Designing a nanobody against a DUF6247 family protein from Streptomyces phaeochromogenes

Target: MVAHAAELDPVVPPMPERTPKALREAIAEHTPKLLPDFDEHWKWAIADTFDLGPVPAFVAFWWGEYAIARDSELDAHVHDLEHRAAESTETAEAKALLEEASKIRYRVRELEPGE

Starting nanobody, numbered sequentially rather than by an antibody scheme: QVQLVESGGGLVQPGGSLRLSCAASGSYIRLSTHGWYRQAPGKQRELVAHIFEEDLTIYADSVKGRFTISRDNAKNTVYLQMNSLKPEDTAVYYCNEKPYFSGPYFSLDESEYSSWGQGTQVTVSS

In silico complex, binder last:
Amino acid sequence: MVAHAAELDPVVPPMPERTPKALREAIAEHTPKLLPDFDEHWKWAIADTFDLGPVPAFVAFWWGEYAIARDSELDAHVHDLEHRAAESTETAEAKALLEEASKIRYRVRELEPGE
Amino acid sequence: QVQLVESGGGLVQPGGSLRLSCAASGSYIRLSTHGWYRQAPGKQRELVAHIFEEDLTIYADSVKGRFTISRDNAKNTVYLQMNSLKPEDTAVYYCNEKPYFSGPYFSLDESEYSSWGQGTQVTVSS
């Protein structure tokens, strides 16, 4: 009972090497809508300051953003949770929806290159 | 170092409007999470509104439809437009920030917000 054509899943590109350059290349290729914000943030945090101190935090943030955006089903799911939280009439429900979305966002930051 | 400075508070009659501003320095507000909280005398500080990445917003039930949180990334400023003000809205209003690098952005847990302004007084009285 091995996979057939009906089980062809959407291709999720692998995570790149954990560097600003490799991450930018992956974003440009697979999730280009992130690129303007990525570049503006790089300019603000690193390029305009001549300071490399923020690079680890920068990479960690965009690693998580790319990890979701590259996977259209996961991206839709996370954004659905967040949208429903914003539309909720109950603060407890909004909190629960945001906590679920946050667990996903936190988990994807642990992905390794190649996954 | 992040600094947040609130302004725009004052005395207003019931039914009136005010717009609060929270000027941020040392912060990349575009990717960070911000909120407005308020504290009335003798009460605990409570959530009013949050604005998250991509301008997703969440409001306390008591202010929905009357208050609007927004931001202007060019001015590095977060706003709270308060309409149809009521005496129970009387409080000191604080803005806060959870930086983009402090983990998952979406939290309603007050303790996750590491930077706070000094507050601005809003008084709604006839």
């Amino acid at each position: 009972m091995v996979a057939h054509a009906a089980e062809l899943d959407p291709v999720v590109p692998p995570m790149p090497e954990r560097t600003p350059k490799a991450l930018r290349e992956a974003i440009a290729e697979h999730t280009p809508k992130l690129l303007p914000d990525f570049d503006e943030h790089w300019k603000w945090a690193i390029a305009d300051t001549f300071d490399l101190g923020p690079v680890p935090a920068f990479v960690a943030f965009w690693w998580g953003e790319y990890a979701i955006a590259r996977d259209s089903e996961l991206d839709a799911h996370v954004h659905d949770l967040e949208h429903r939280a914003a539309e909720s009439t109950e603060t407890a429900e909004a909190k629960a929806l945001l906590e679920e979305a946050s667990k996903i966002r936190y988990r994807v930051r642990e992905l390794e290159p190649g996954e | 170092q992040v600094q947040l400075v609130e302004s725009g508070g004052g005395l207003v009659q019931p039914g009136g409007s005010l717009r609060l501003s929270c000027a941020a320095s040392g912060s990349y507000i575009r990717l960070s999470t911000h909120g407005w909280y308020r504290q009335a005398p003798g009460k605990q500080r409570e959530l009013v509104a949050h604005i998250f990445e991509e301008d997703l917003t969440i409001y306390a039930d008591s202010v929905k439809g009357r208050f609007t949180i927004s931001r202007d990334n060019a001015k590095n400023t977060v706003y709270l437009q308060m309409n149809s003000l009521k005496p129970e809205d009387t409080a000191v209003y604080y803005c806060n920030e959870k930086p983009y690098f402090s983990g998952p952005y979406f939290s309603l847990d007050e303790s996750e917000y590491s930077s706070w302004g000094q507050g601005t007084q809003v008084t709604v009285s006839s």

All structures and outcomes here are model predictions, not experimental results.

1. Q: What do S27N in CDR1 and Y100K in CDR3 do to the starting design?

A: They are expected to help, and this candidate becomes the template. The binder's Tyr100 lies against target His41 and Phe61 and hydrogen-bonds to His41. Lys100 keeps only the Phe61 contact, plausibly through its hydrocarbon stem, while position 27 loses a faint touch on target Trp44. An unfavorable approach between binder Glu53 and target Glu65, both negative, also disappears, which may explain the gain.

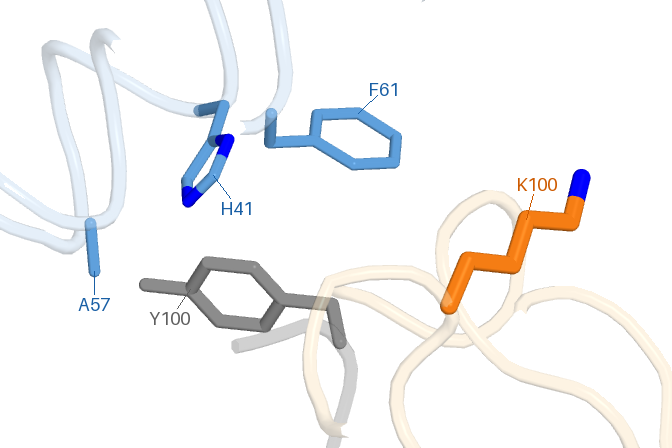
Y100K near target His41, Ala57 and Phe61, with the old side chain gray, the new one orange and target residues blue. Each close-up shows one of several predicted models, with close polar atoms joined by dashes; the description keeps to bonds found in a majority of the models.

2. Q: How does the template respond to L56D in CDR2 with D109E in CDR3?

A: Expect them to hurt badly: the candidate has no reliable placement on the target. Binder Leu56 normally covers target Glu82, His83 and Ala86, whereas Asp109 only grazes target Lys95. Replacing a hydrophobic group with a negative charge beside Glu82 is the likelier cause.

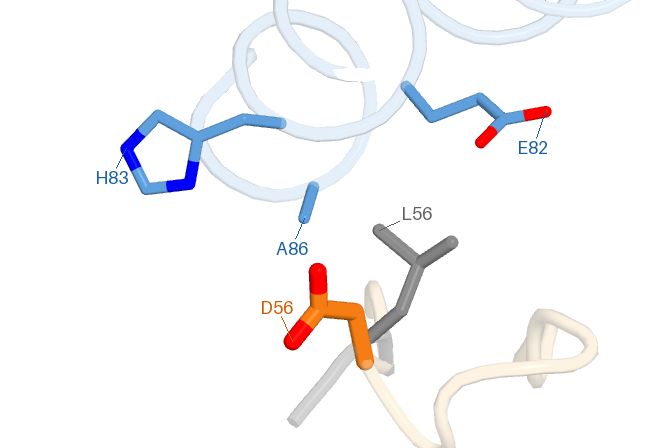
L56D with target Glu82, His83 and Ala86.

3. Q: What follows from D55G in CDR2 and Y105I in CDR3?

A: They are expected to hurt severely, leaving the binding geometry uncertain. Binder Asp55 merely brushes target His83, but Tyr105 rests on target Phe61 and Arg105 and hydrogen-bonds to Glu65. Isoleucine cannot make that bond, though this pair cannot show whether that matters.

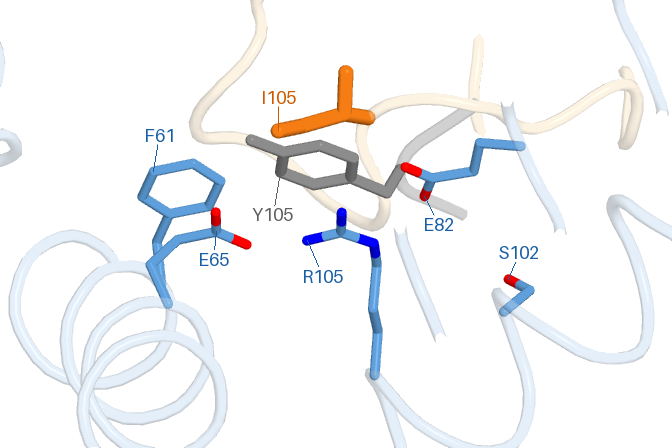
Y105I among target Phe61, Glu65, Glu82, Ser102 and Arg105.

4. Q: Neither binder Glu53 in CDR2 nor Ser114 in CDR3 holds steady contact with the target. What about E53P with S114D?

A: This pair is expected to hurt. Both positions remain out of contact, yet binder Tyr105 loses its hold on target Phe61, Glu65 and Arg105. An indirect change in loop shape may be responsible.

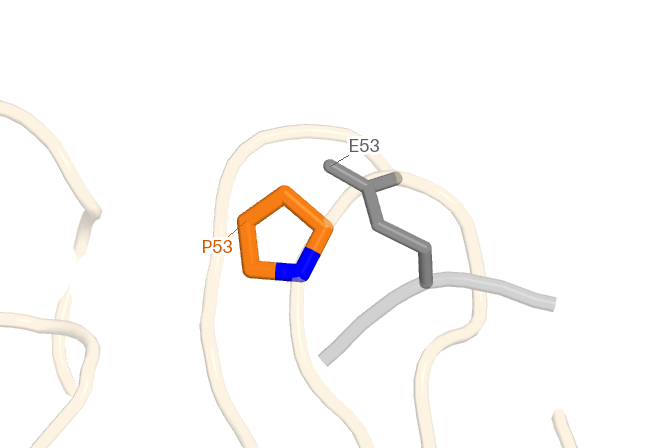
E53P, with no target residue near enough to draw.

5. Q: How do the CDR3 edits F101L and F106T fare?

A: They are expected to hurt, despite adding contacts. Binder Leu101 keeps target His41 and Phe61 and adds Ala57 and Phe58. Binder Thr106 keeps target Glu82 and Leu98 and gains hydrogen bonds to Ser102. Losing the broad aromatic surfaces, or binder Tyr105's bond to target Glu65, may outweigh these additions.

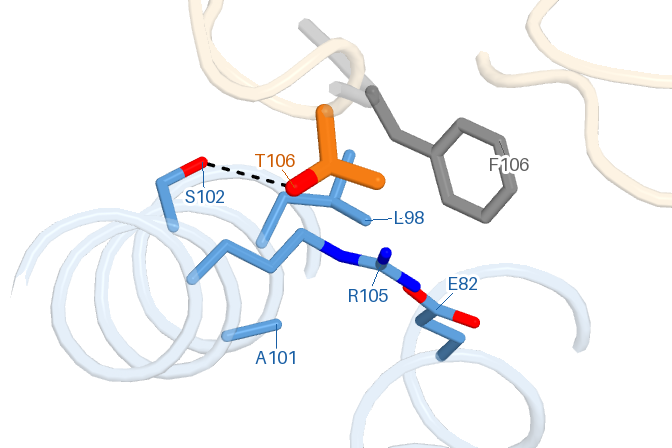
F106T beside target Glu82, Leu98, Ala101, Ser102 and Arg105.

6. Q: What happens with D55L and Y105R?

A: The edits are expected to hurt. The binder's new Arg105 forms a salt bridge with target Glu65 and still lies against the target's Arg105, but leaves Phe61. Leu55 finds no lasting partner. The nanobody shifts, breaking its Arg30 salt bridge to target Asp37 and pulling its Leu56 and Phe106 off target Glu82 and Leu98, respectively. The new charge pair apparently cannot compensate.

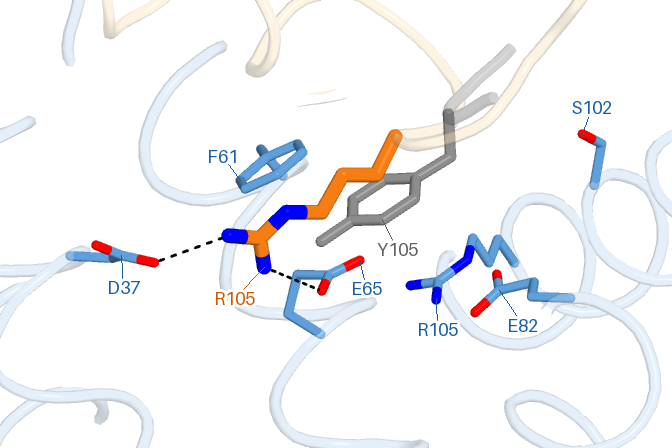
Y105R with target Asp37, Phe61, Glu65, Glu82, Ser102 and Arg105.

7. Q: What if Y105I is paired with E112D, also in CDR3?

A: This combination is expected to help and becomes the template. Binder Ile105 stays against target Phe61 and Arg105 without the Glu65 hydrogen bond, so nonpolar contact seems sufficient here. Position 112 has no stable contact before or after. The contacts explain neither the gain nor the contrast with candidate 3.

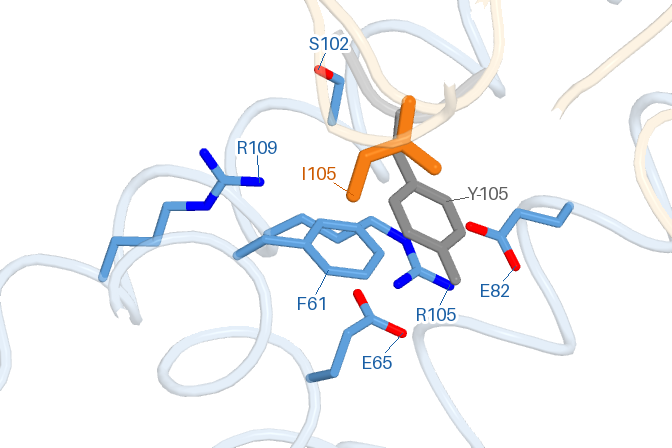
Y105I surrounded by target Phe61, Glu65, Glu82, Ser102, Arg105 and Arg109.

8. Q: Where do the hydrophobic swaps L56F, I105L and F106M lead?

A: Together they are expected to hurt considerably. Binder Leu105 preserves the contacts with target Phe61 and Arg105, and Met106 keeps target Glu82 while adding Leu98. However, binder Phe56 loses target Glu82, and Lys100 leaves target Phe61 for Asp37. A ring may fit position 56 poorly, though no edit is tested alone.

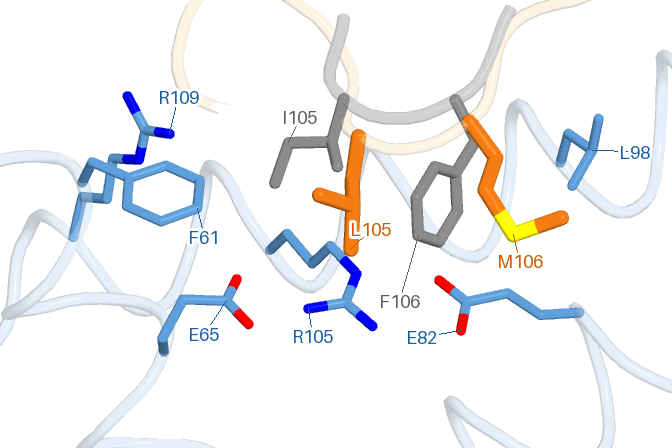
I105L and F106M near target Phe61, Glu65, Glu82, Leu98, Arg105 and Arg109.

9. Q: What is the effect of combining E53P and D55G in CDR2?

A: It is expected to hurt. Neither position engages the target before or after, but rigid proline and flexible glycine could reshape the loop. Binder Phe52 loses target Leu98 and Leu31 trades target His41 for Glu40, while Leu56 gains target Ala86 and Lys100 pairs with target Asp37. These mixed changes offer no clear cause.

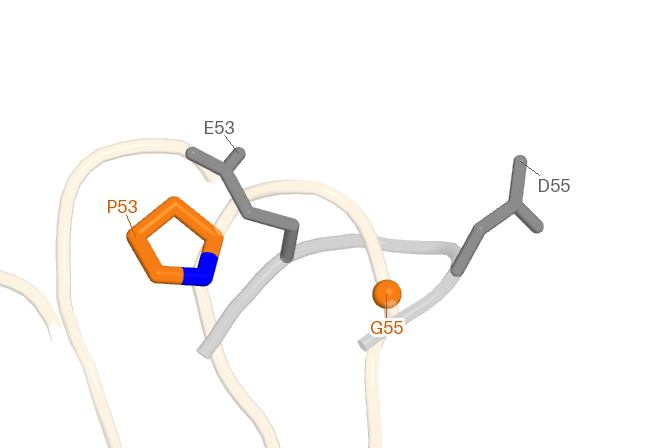
D55G and E53P, with no target residue close enough to show.

10. Q: How does the template take R30P in CDR1 with F52L in CDR2?

A: These are expected to hurt greatly, and no dependable complex emerges. Binder Arg30 supplies a salt bridge to target Asp37, and Phe52 sits on target Leu98. Proline removes the charge and constrains the backbone, while leucine offers less surface, so either could contribute.

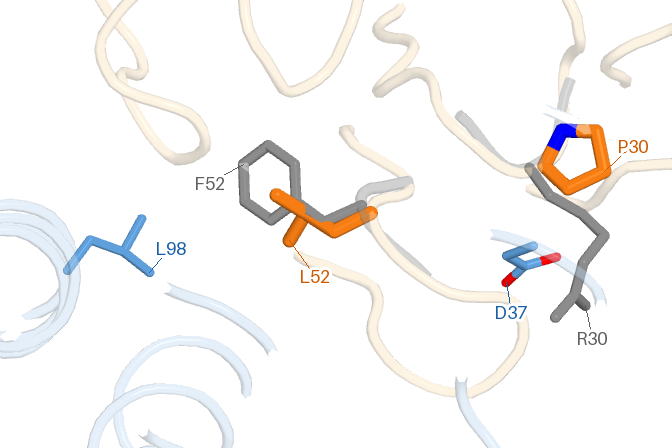
R30P and F52L laid onto the template's pose, with target Asp37 and Leu98.

11. Q: What comes of N27D and Y28G in CDR1, plus G103K in CDR3?

A: The trio is expected to hurt heavily, with no trustworthy docking. In the template, binder Asn27 and Tyr28 lean on target Trp44, and Tyr28 also meets Glu40. Glycine removes that aromatic cover. Binder Gly103 makes a backbone hydrogen bond to target Tyr106, which a long lysine might disturb.

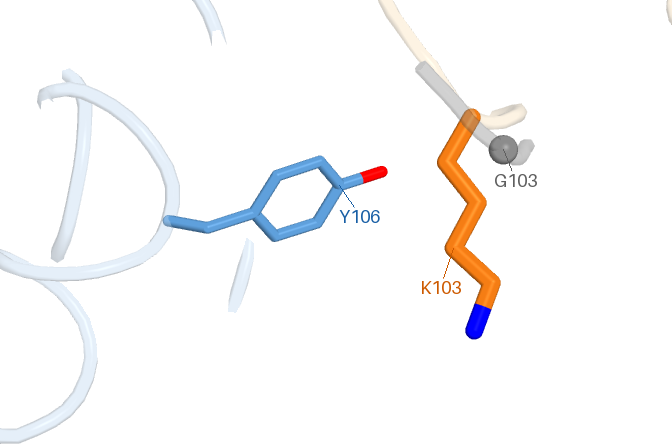
G103K overlaid on the template's pose, next to target Tyr106.

12. Q: And N27F together with L108A in CDR3?

A: Again the edits are expected to hurt sharply, leaving the pose unresolved. Binder Asn27 borders target Trp44, while Leu108 nestles against Ala94, Lys95 and Leu98 on a target helix. Alanine is probably too short to cover that patch, although N27F may share the blame.

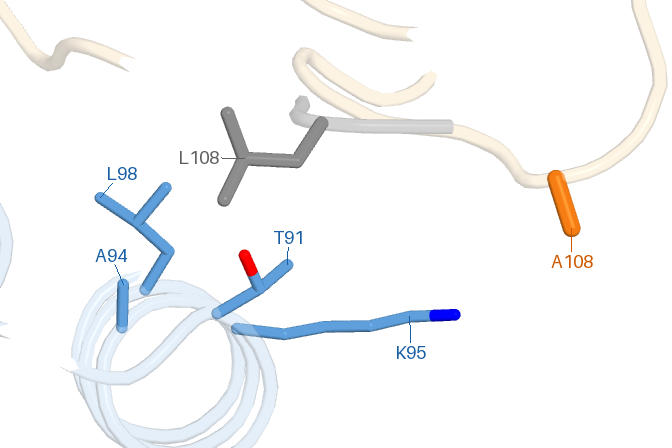
L108A placed on the template's pose, with target Thr91, Ala94, Lys95 and Leu98.

13. Q: What results from N27D with Y28W?

A: They are expected to hurt a great deal. Binder Asp27 now hydrogen-bonds to target Trp44, and Trp28 keeps Trp44 but loses Glu40. Added negative charge near an acidic helix, or the larger ring, could be costly, but the contacts hardly explain so large a drop.

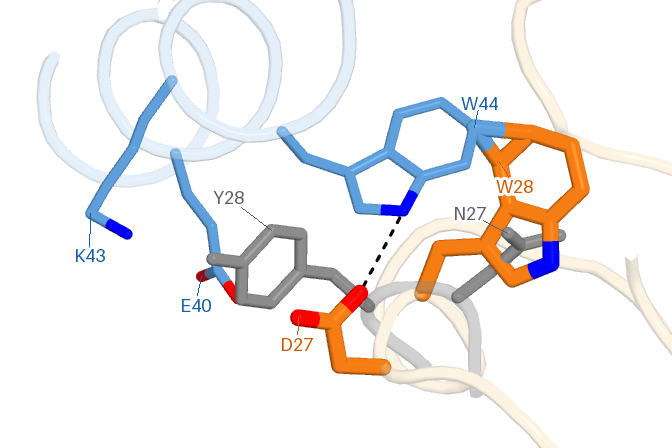
Y28W and N27D by target Glu40, Lys43 and Trp44.

14. Q: What about N27W with I58V in CDR2?

A: They are expected to make little difference, so the template stays. Binder Trp27 contacts target Trp44 as asparagine does, suggesting room for bulk. The shorter binder Val58 retains target Ala86 but loses Ala85.

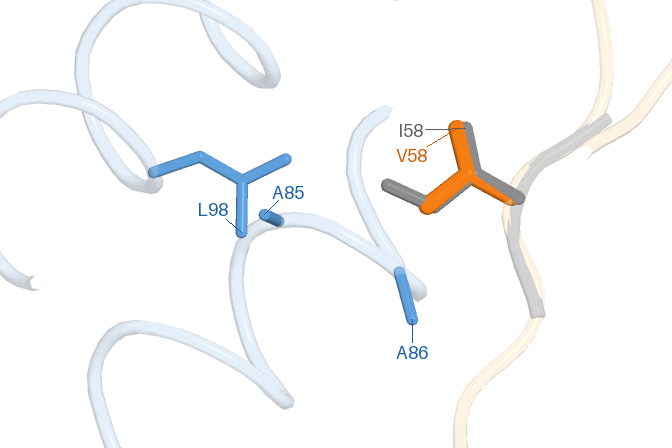
I58V facing target Ala85, Ala86 and Leu98.

15. Q: What happens when I29F in CDR1 accompanies E53P and D55G?

A: The set is expected to help, giving a new template. None of these positions steadily touches the target, before or after. Binder Arg30 gains a salt bridge to target Glu40, which Leu31 also reaches as Tyr28 lets go, and Leu56 gains target Ala86. Only I29F separates this from candidate 9, so it earns the credit in this setting, perhaps by repositioning CDR1.

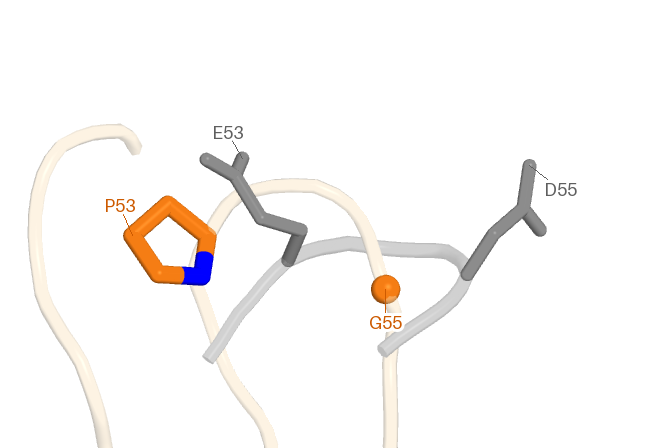
D55G and E53P, without any target residue in drawing range.

The best design is candidate 15, which carries S27N, I29F, E53P, D55G, Y100K, Y105I and E112D. It is predicted to be far better than the start, with a confidently modelled interface.

Final nanobody: QVQLVESGGGLVQPGGSLRLSCAASGNYFRLSTHGWYRQAPGKQRELVAHIFPEGLTIYADSVKGRFTISRDNAKNTVYLQMNSLKPEDTAVYYCNEKPKFSGPIFSLDESDYSSWGQGTQVTVSS

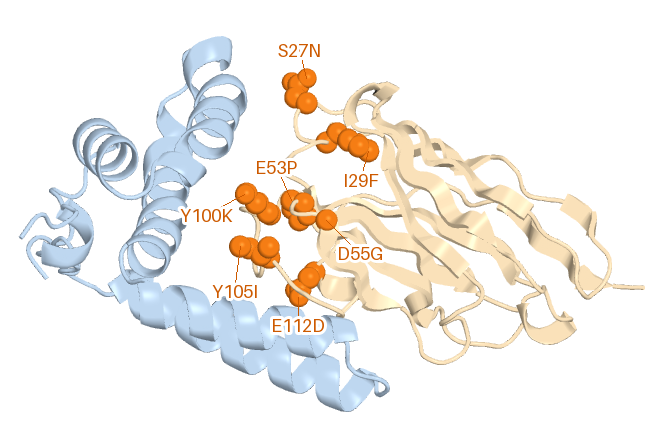
The whole final complex, with the target pale blue, the binder pale orange and side chains that differ from the start as orange spheres.

The predictions favor positive binder side chains facing the target's acidic helix: Arg30 against Asp37 and Glu40, and Lys100 against Asp37. They favor hydrophobic cover on the nearby rings, with binder Tyr28 on target Trp44, Leu31 and Phe101 on target His41, and Ile105 on target Phe61. Along the target helices bearing Glu82, Ala86, Lys95 and Leu98, they favor binder Leu56, Phe106, Leu108 and a branched residue at 58. Gly103 provides a backbone bond to target Tyr106, and Phe29 appears to assist indirectly.

Although these edits are only tried in combination, the predictions argue against aspartate at binder position 27, aspartate or phenylalanine at 56, arginine at 105, loss of Arg30, and shrinking Tyr28, Phe106 or Leu108. Extra contacts alone do not reliably improve a candidate, and an edit's value can depend on its companions.